# Fitting an antibody to a haloarchaeal polyketide cyclase/dehydrase

The surface covered by this antibody combined a helical patch, neighbouring strands, and a loop in which glutamates and arginines flanked a phenylalanine. It belonged to a polyketide cyclase/dehydrase from Halobacteriales, or possibly to one domain of that protein. The binder was an Fv, a pair of heavy and light variable domains. All structures and effects described here were computed, and remain plausible predictions untested by experiment.

Target sequence: MTLNPSETRIGELSFERTPDGPRLVVSREVDAAPAVVWNLLTDTHCWPEWGPSIVGVACEERFVRAGTRGHVRTVGGLELPFHVTECTDRRWTWRVAGVPATGHRVEPLREGCRVAFEVPPLAAAYTLVCWRALATIDQLARNA

Starting design: VH: DVQLQESGPSLVKPSQTLSLTCSVTGDSISSKYWSWIRKFPGNRLEYMGYVYSSFSKYYNPSLKSRISITRDTSKNQYYLDLNSVTTEDTATYYCANDRYKYWGQGTLVTVSA VL: DIVLTQSPATLSVTPGNSVSLSCRASQSIEEGLHWYQQKSHESPRLLIKYASTRESGIPSRFRGRGRGTRFRLSINSVETEDFGMYFCQQQQRSPETFGGGTKLEIK

Predicted starting complex, target first:
Amino acid sequence: MTLNPSETRIGELSFERTPDGPRLVVSREVDAAPAVVWNLLTDTHCWPEWGPSIVGVACEERFVRAGTRGHVRTVGGLELPFHVTECTDRRWTWRVAGVPATGHRVEPLREGCRVAFEVPPLAAAYTLVCWRALATIDQLARNA
Amino acid sequence: DVQLQESGPSLVKPSQTLSLTCSVTGDSISSKYWSWIRKFPGNRLEYMGYVYSSFSKYYNPSLKSRISITRDTSKNQYYLDLNSVTTEDTATYYCANDRYKYWGQGTLVTVSA
Amino acid sequence: DIVLTQSPATLSVTPGNSVSLSCRASQSIEEGLHWYQQKSHESPRLLIKYASTRESGIPSRFRGRGRGTRFRLSINSVETEDFGMYFCQQQQRSPETFGGGTKLEIK
């Protein structure tokens, strides 16, 4: 499959050291307030809307915070437990089925923000899912 | 623009099932959260629950054994069924989207013998 | 359940003056609090989401602030169309709950 140049503008890829170690970071600039995007990332009801691998969430907390636990239902029908490990201002991380999973962050810009997913290097193929998620987040944030 | 409108009976007898319909125009109900809220006499609001899919439904525990929220995507409608009603279920019933930006006009349902 | 306590129950104010409405949560809800206006015979109208973000189309005289357990809605220079009921709502933890309301009335 060949990407045309306009499709490569949906995001950036880099390799970064994070508090959880080195990660592949997929990011995109979004013309929306950082708080709007942060709410999309932390609102469990929004996860099925922008997260292509998630079809449902069972959680007592609407917006995640450090220590939040719940379950996600994947596109394959598996129900997996999750545990939010960190949720500081504008960055949150989790474990899914006991395994470190993605990090999520919002970086304010002079206009708008940068939204990033931090992907464990052993899960590098998941960056493709994150590209799609970022495009959807961009669309949702501009419509919010 | 998205519009929601409640419909159903305005009077229901005790012990019967209260059934309401919310008709949605201007947006598809698929893959979105849709809620029911009621307002009692005296201005007390109570969140009743939502429907999204078979996995993502929620019913307020205060109503759990009596409430069912379902949907019909072909009609772009979702429904409230409240079983075994009493006079304490007299309220104005609203349908609303998940962000509560769009609300129906509300329908008063009186439960009386 | 998380209890939201609104105060005062009634505020009487002359148009042009400013007011502040209080909502207190029984436990921390971070910024998961929203404010609504409801006038007689109308549906609730969302004013402020996530404690401080104004909904599209809401006049700038409405301002929300707070985090954790204490929240306030300010209305600068109250206009005649602002009279009615005001409710806070938390969405942080199931079940979602509403405050008892503050009635804003003309003095």

Binder residues carry the prefix H: for the heavy chain or L: for the light chain, and are numbered sequentially along each chain. Residues without a prefix, such as histidine H45, belong to the target.

At the start, the heavy chain rested aromatic side chains against H45, P48 and R73, while H:D98 paired with R62. The light chain lay mainly along the loop from E60 to R65. Each mutant was built on the best design so far and compared with it.

## 1. L:K49Y

With L:K49Y, the mutant was predicted to match the starting design as a binder. This framework lysine had made no lasting contact with the target, whereas the tyrosine packed against N39. Elsewhere, H:Y52 gained contact with V55 and L:Q91 with F63, but L:Q92 lost its hydrogen bond to E61. The added contacts brought no net benefit, and the lysine stayed.

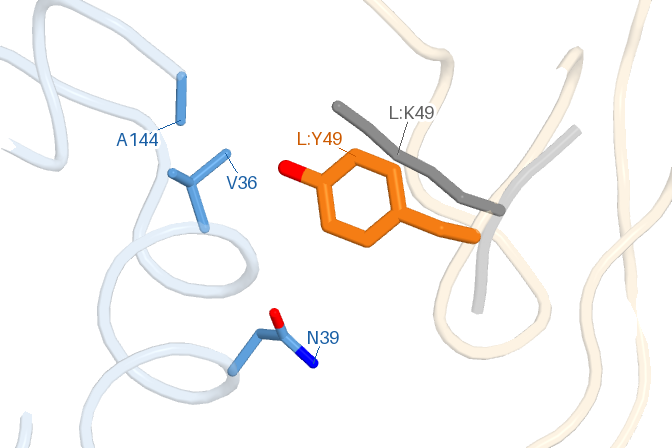
L:K49Y near target residues V36, N39 and A144, with the old side chain in gray, the new one in orange and the target's residues in blue. Each close-up shows one of several predicted models, with close polar atoms joined by dashes; a bond that most other predictions lack is treated as absent in the text.

## 2. H:Y33F

Computationally, the binder carrying H:Y33F compared unfavorably with the best design so far. Both rings packed against H45 from CDR-H1, so the contacts did not explain the decline. The replacement removed only a hydroxyl, which suggested that this polar tip mattered even without a steady hydrogen bond to the target. The tyrosine was kept.

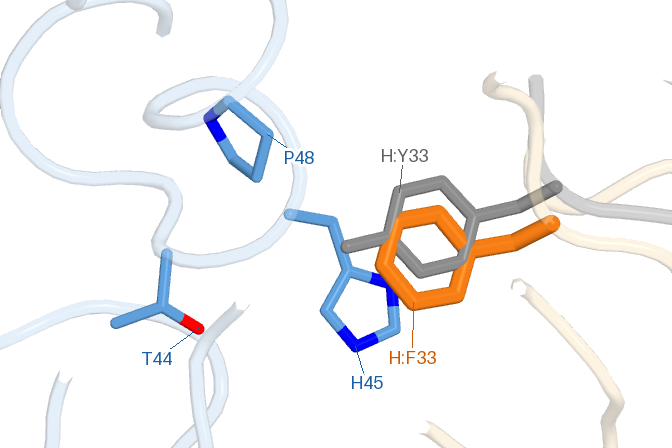
H:Y33F beside target residues T44, H45 and P48.

## 3. L:S94N

The L:S94N mutant looked like a better binder in the model than the best design so far. In CDR-L3, the serine had held E60 through a hydrogen bond between the two backbones. Asparagine preserved that bond, packed against E60 and added a hydrogen bond to the backbone of C59. Its neighbour L:R93 also settled against E60, although L:Q92 lost its bond to E61.

The longer amide side chain probably reached a backbone group that serine could not. L:S94N was carried forward.

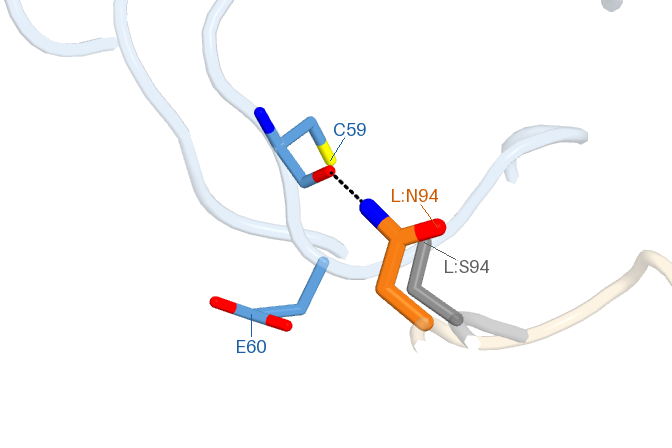
L:S94N with target residues C59 and E60.

## 4. L:E30K

Introducing L:E30K weakened predicted binding to the target. The CDR-L1 glutamate had both packed against R65 and formed a salt bridge with it. Lysine gave up these contacts and paired with D89 instead, while the backbone hydrogen bond from L:S28 to R65 and the packing of L:R93 on E60 disappeared. A new salt bridge apparently could not make up for releasing R65, and the replacement was dropped.

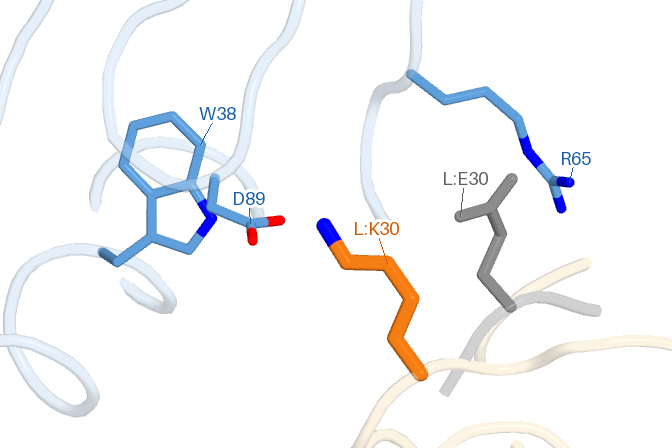
L:E30K among target residues W38, R65 and D89.

## 5. L:E30D

When L:E30D was made, the mutant equalled the best design so far in predicted binding. Aspartate, shorter by a methylene, no longer packed against R65 but maintained the salt bridge. Taken with the lysine result, this implied that negative charge mattered more here than side-chain length. The glutamate remained.

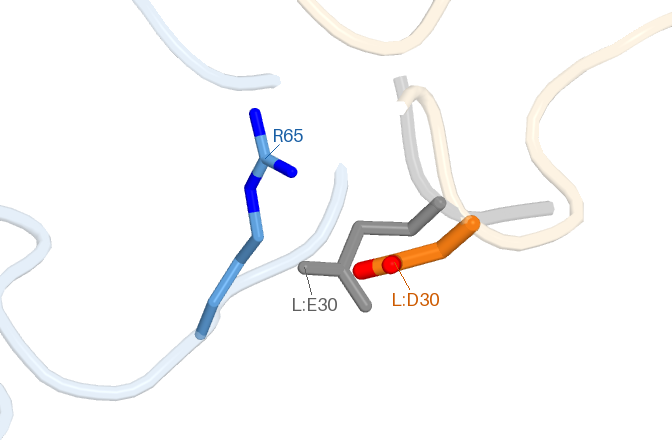
L:E30D opposite target residue R65.

## 6. H:Y52L

In the calculations, the binder carrying H:Y52L bound comparably to the best design so far. The CDR-H2 tyrosine had lain against P48, whereas leucine only grazed P48, V55 and G56. Meanwhile, H:K32 came to rest on E49, H:Y33 bonded to the V57 backbone, and L:S28 lost its bond to R65. Either these changes balanced out or the ring had contributed little. The replacement was not adopted.

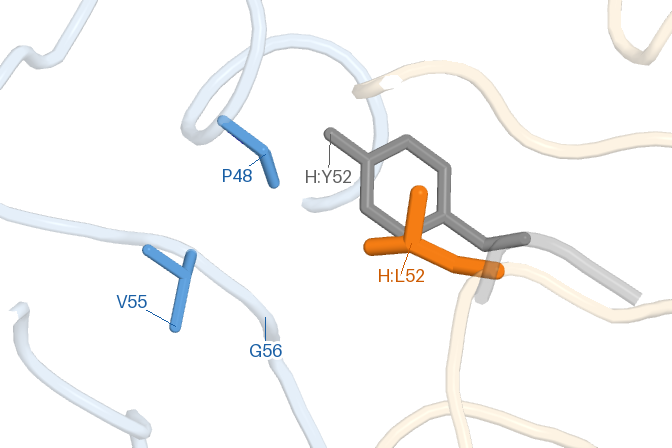
H:Y52L near target residues P48, V55 and G56.

## 7. H:Y33S

The H:Y33S mutant appeared, by prediction, to be a worse binder than the best design so far. Serine scarcely reached H45, against which the tyrosine had packed. L:E96 gained a salt bridge with R62, but L:E30 stopped packing on R65.

Phenylalanine had offered a ring without a hydroxyl, and serine offered a hydroxyl without a ring. Since both fell short, the position seemed to need the whole tyrosine, which was retained.

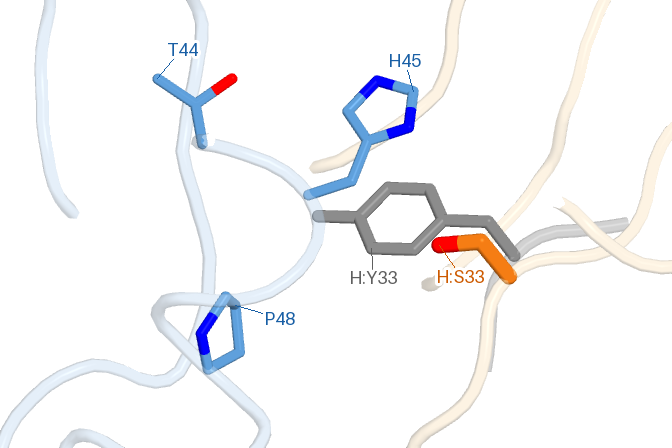
H:Y33S beside target residues T44, H45 and P48.

## 8. H:D98R

The replacement H:D98R greatly weakened computed binding. From CDR-H3, the aspartate had made a hydrogen bond to H45 and a salt bridge with R62, linking the helical patch to the loop. Arginine lost both and placed its positive charge close to that of R62. It did pair with E49, and L:Q91 gained a hydrogen bond to R62, but L:Q92 no longer packed on R65.

Turning an attraction into a repulsion, with a much bulkier side chain, probably outweighed those gains. The aspartate stayed.

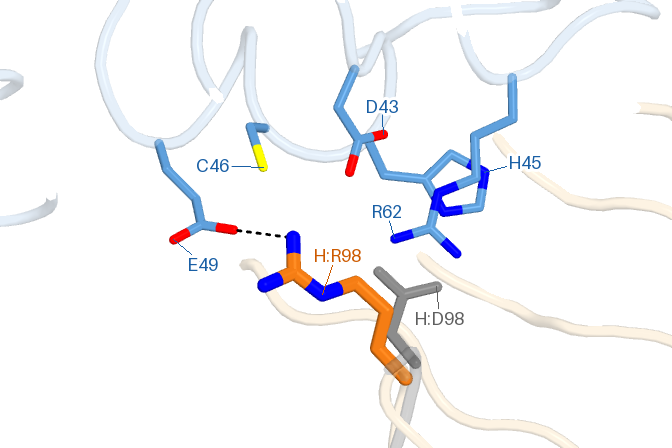
H:D98R among target residues D43, H45, C46, E49 and R62.

## 9. H:S53N

With H:S53N in place, the mutant was predicted to outperform the best design so far. This CDR-H2 serine had no persistent contact with the target. Asparagine formed a hydrogen bond to the backbone of V55, and the rest of the interface was undisturbed. As at L:N94, a small extension seemed to bring a polar group within reach of exposed backbone. H:S53N was carried forward.

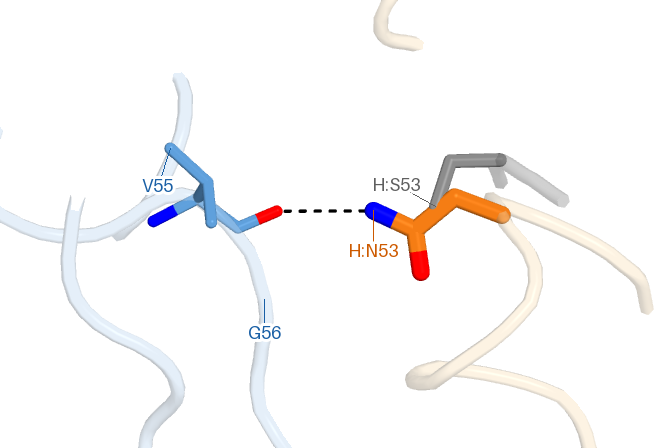
H:S53N next to target residues V55 and G56.

## 10. H:Y58H and L:Q91I

Computationally, the binder carrying H:Y58H and L:Q91I compared favorably with the best design so far. In CDR-H2, the histidine only brushed E60, as the tyrosine had. In CDR-L3, the glutamine had packed against R62, whereas isoleucine packed against F63. H:D98 also gained a backbone hydrogen bond to R62.

A branched hydrocarbon is a natural partner for a phenyl ring, but neither replacement was tested alone, so the gain could not be assigned to either. Both were carried forward.

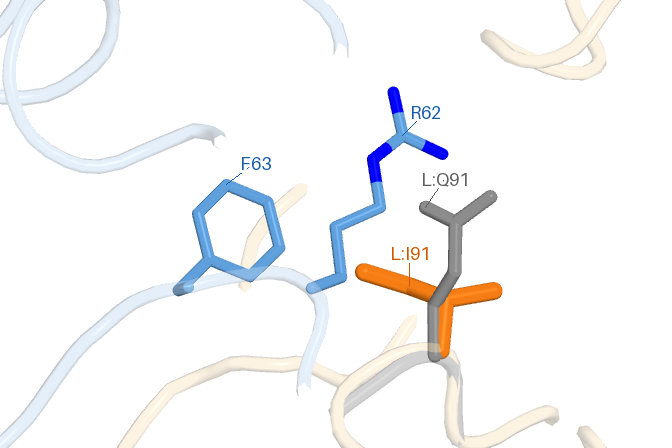
L:Q91I with target residues R62 and F63.

## 11. H:S56R and L:I91T

The mutant combining H:S56R and L:I91T looked like a far worse binder in the model than the best design so far. The CDR-H2 serine had hydrogen-bonded to the V57 backbone. Arginine exchanged this for packing on G56 and a salt bridge with E79, while the adjacent H:F55 lost its contacts with G56, V57 and A58. In the light chain, the smaller, more polar threonine made only glancing contact with R62 and F63.

The arginine may have crowded its aromatic neighbour, and the threonine may have left F63 poorly covered. Their shares of the loss could not be separated, and neither was kept.

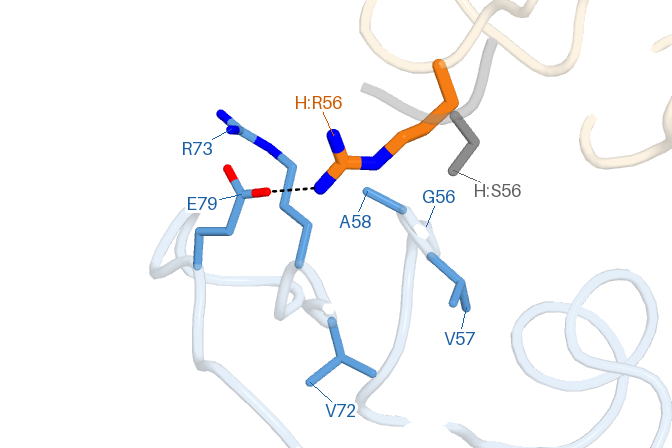
H:S56R among target residues G56, V57, A58, V72, R73 and E79.

## 12. H:F55N and L:I91R

Together, H:F55N and L:I91R sharply weakened predicted binding. The phenylalanine had covered a broad patch of strand formed by G56, V57, A58, H71, V72, R73 and E79, of which asparagine merely skimmed A58 and R73. The new arginine gave up the packing on F63 and brought positive charge near R62.

The antibody also shifted on the target. It gained contacts with H45 and a bond from H:Y52 to V55, but lost those of H:Y52 with P48, H:N53 with V55 and L:S28 with R65. Lost packing and charge repulsion were both plausible causes, and the pair was discarded.

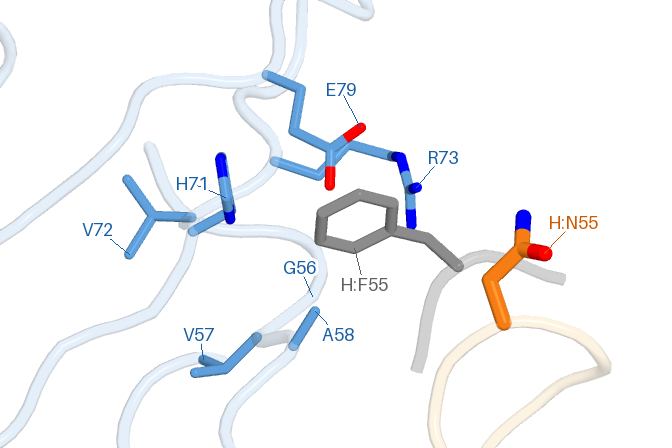
H:F55N over target residues G56, V57, A58, H71, V72, R73 and E79.

## 13. L:N94S

When L:N94S restored the original serine, the best design so far remained the better predicted binder. Serine kept both the backbone hydrogen bond and the packing with E60, and L:R93 gained a salt bridge to that glutamate. The hydrogen bond to C59 was missing, however, which supported the inference that it was the source of asparagine's advantage. L:N94 was retained.

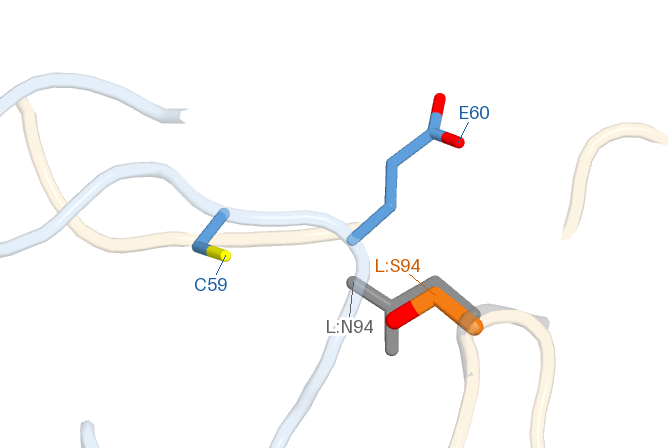
L:N94S with target residues C59 and E60.

## 14. H:Y52L

Tried again on the updated design, H:Y52L gave computed binding comparable to that of the best design so far. This time leucine packed against P48 just as tyrosine did. The nonpolar proline ring seemed to accept either an aromatic or an aliphatic partner. With nothing gained, the tyrosine stayed.

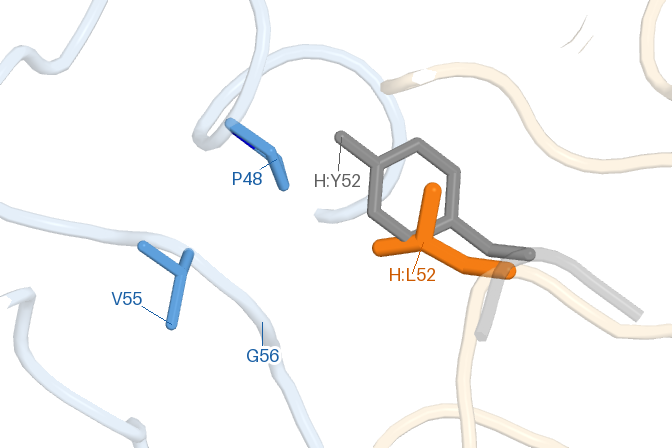
H:Y52L near target residues P48, V55 and G56.

## 15. L:Q92E

In the model, the L:Q92E mutant looked like a much poorer binder than the best design so far. The CDR-L3 glutamine had made a backbone-to-backbone hydrogen bond with R62, bonded to the F63 backbone and packed against R65. Glutamate kept only a faint contact with F63. L:S28 and L:E30 also let go of R65, and new bonds from H:Y50 to H45 and L:E96 to R62 did not compensate.

Although the two residues are nearly the same shape, glutamine's amide can donate a hydrogen bond to a backbone carbonyl and a carboxylate cannot. That loss, perhaps with repulsion from nearby E61, probably loosened the hold on the loop. The replacement was rejected.

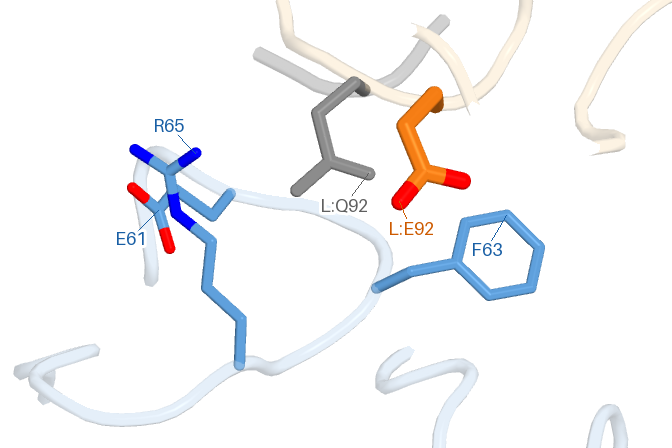
L:Q92E beside target residues E61, F63 and R65.

## 16. H:F55L

Introducing H:F55L weakened predicted binding to the target. Leucine still packed against G56 and R73 but left the rest of the phenylalanine's patch uncovered, and L:Q92 gained packing on F63. Hydrophobicity alone was apparently not enough. A broad, flat ring seemed to suit this surface, in line with the sparse contacts that asparagine had made there. The phenylalanine was kept.

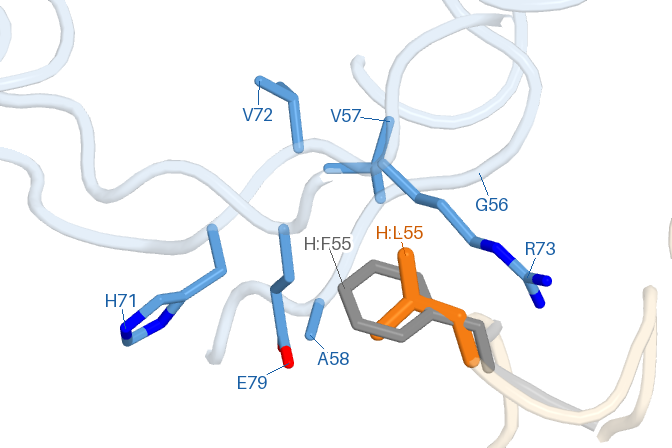
H:F55L over target residues G56, V57, A58, H71, V72, R73 and E79.

## The resulting design

The best design overall carried H:S53N, H:Y58H, L:Q91I and L:S94N. It was predicted to bind far better than the starting design, and its interface was modelled with confidence.

Final design: VH: DVQLQESGPSLVKPSQTLSLTCSVTGDSISSKYWSWIRKFPGNRLEYMGYVYNSFSKHYNPSLKSRISITRDTSKNQYYLDLNSVTTEDTATYYCANDRYKYWGQGTLVTVSA VL: DIVLTQSPATLSVTPGNSVSLSCRASQSIEEGLHWYQQKSHESPRLLIKYASTRESGIPSRFRGRGRGTRFRLSINSVETEDFGMYFCQQIQRNPETFGGGTKLEIK

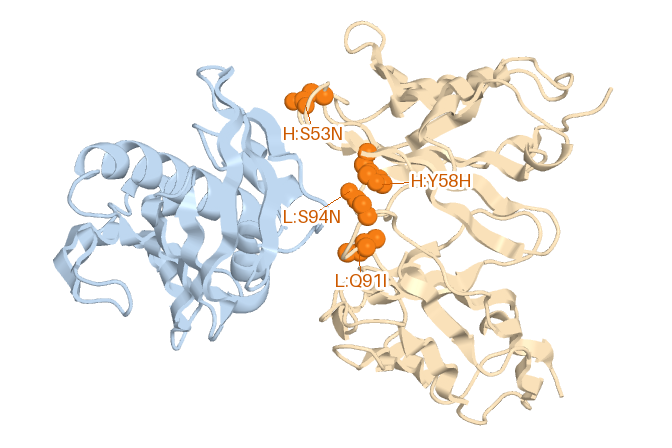
The whole final complex, with the target in pale blue, the binder in pale orange and the side chains that differ from the start as orange spheres.

## What this target wanted from a binder

On the strands, the predictions favored a broad aromatic ring at H:F55, flanked by small polar residues that reached the target's backbone: H:N53 for V55 and H:S56 for V57. On the helical patch, they favored a full tyrosine at H:Y33 against H45, while P48 accepted tyrosine or leucine at H:Y52.

Along the loop, they favored acids facing the arginines, with H:D98 at R62 and either glutamate or aspartate at L:E30 opposite R65. Neutral amides at L:Q92 and L:N94 suited the loop's backbone. The nonpolar L:I91 against F63 belonged to the preferred design, although its contribution was never isolated.

The changes to avoid were positive charge near R62 or R65, an acid at L:Q92, and smaller side chains at H:Y33 or H:F55. Bulk at H:S56 was also suspect. New salt bridges to D89, E49 or E79 never rescued a mutant that had given up established contacts, whereas modest extensions that added a hydrogen bond to the target's backbone improved predicted binding.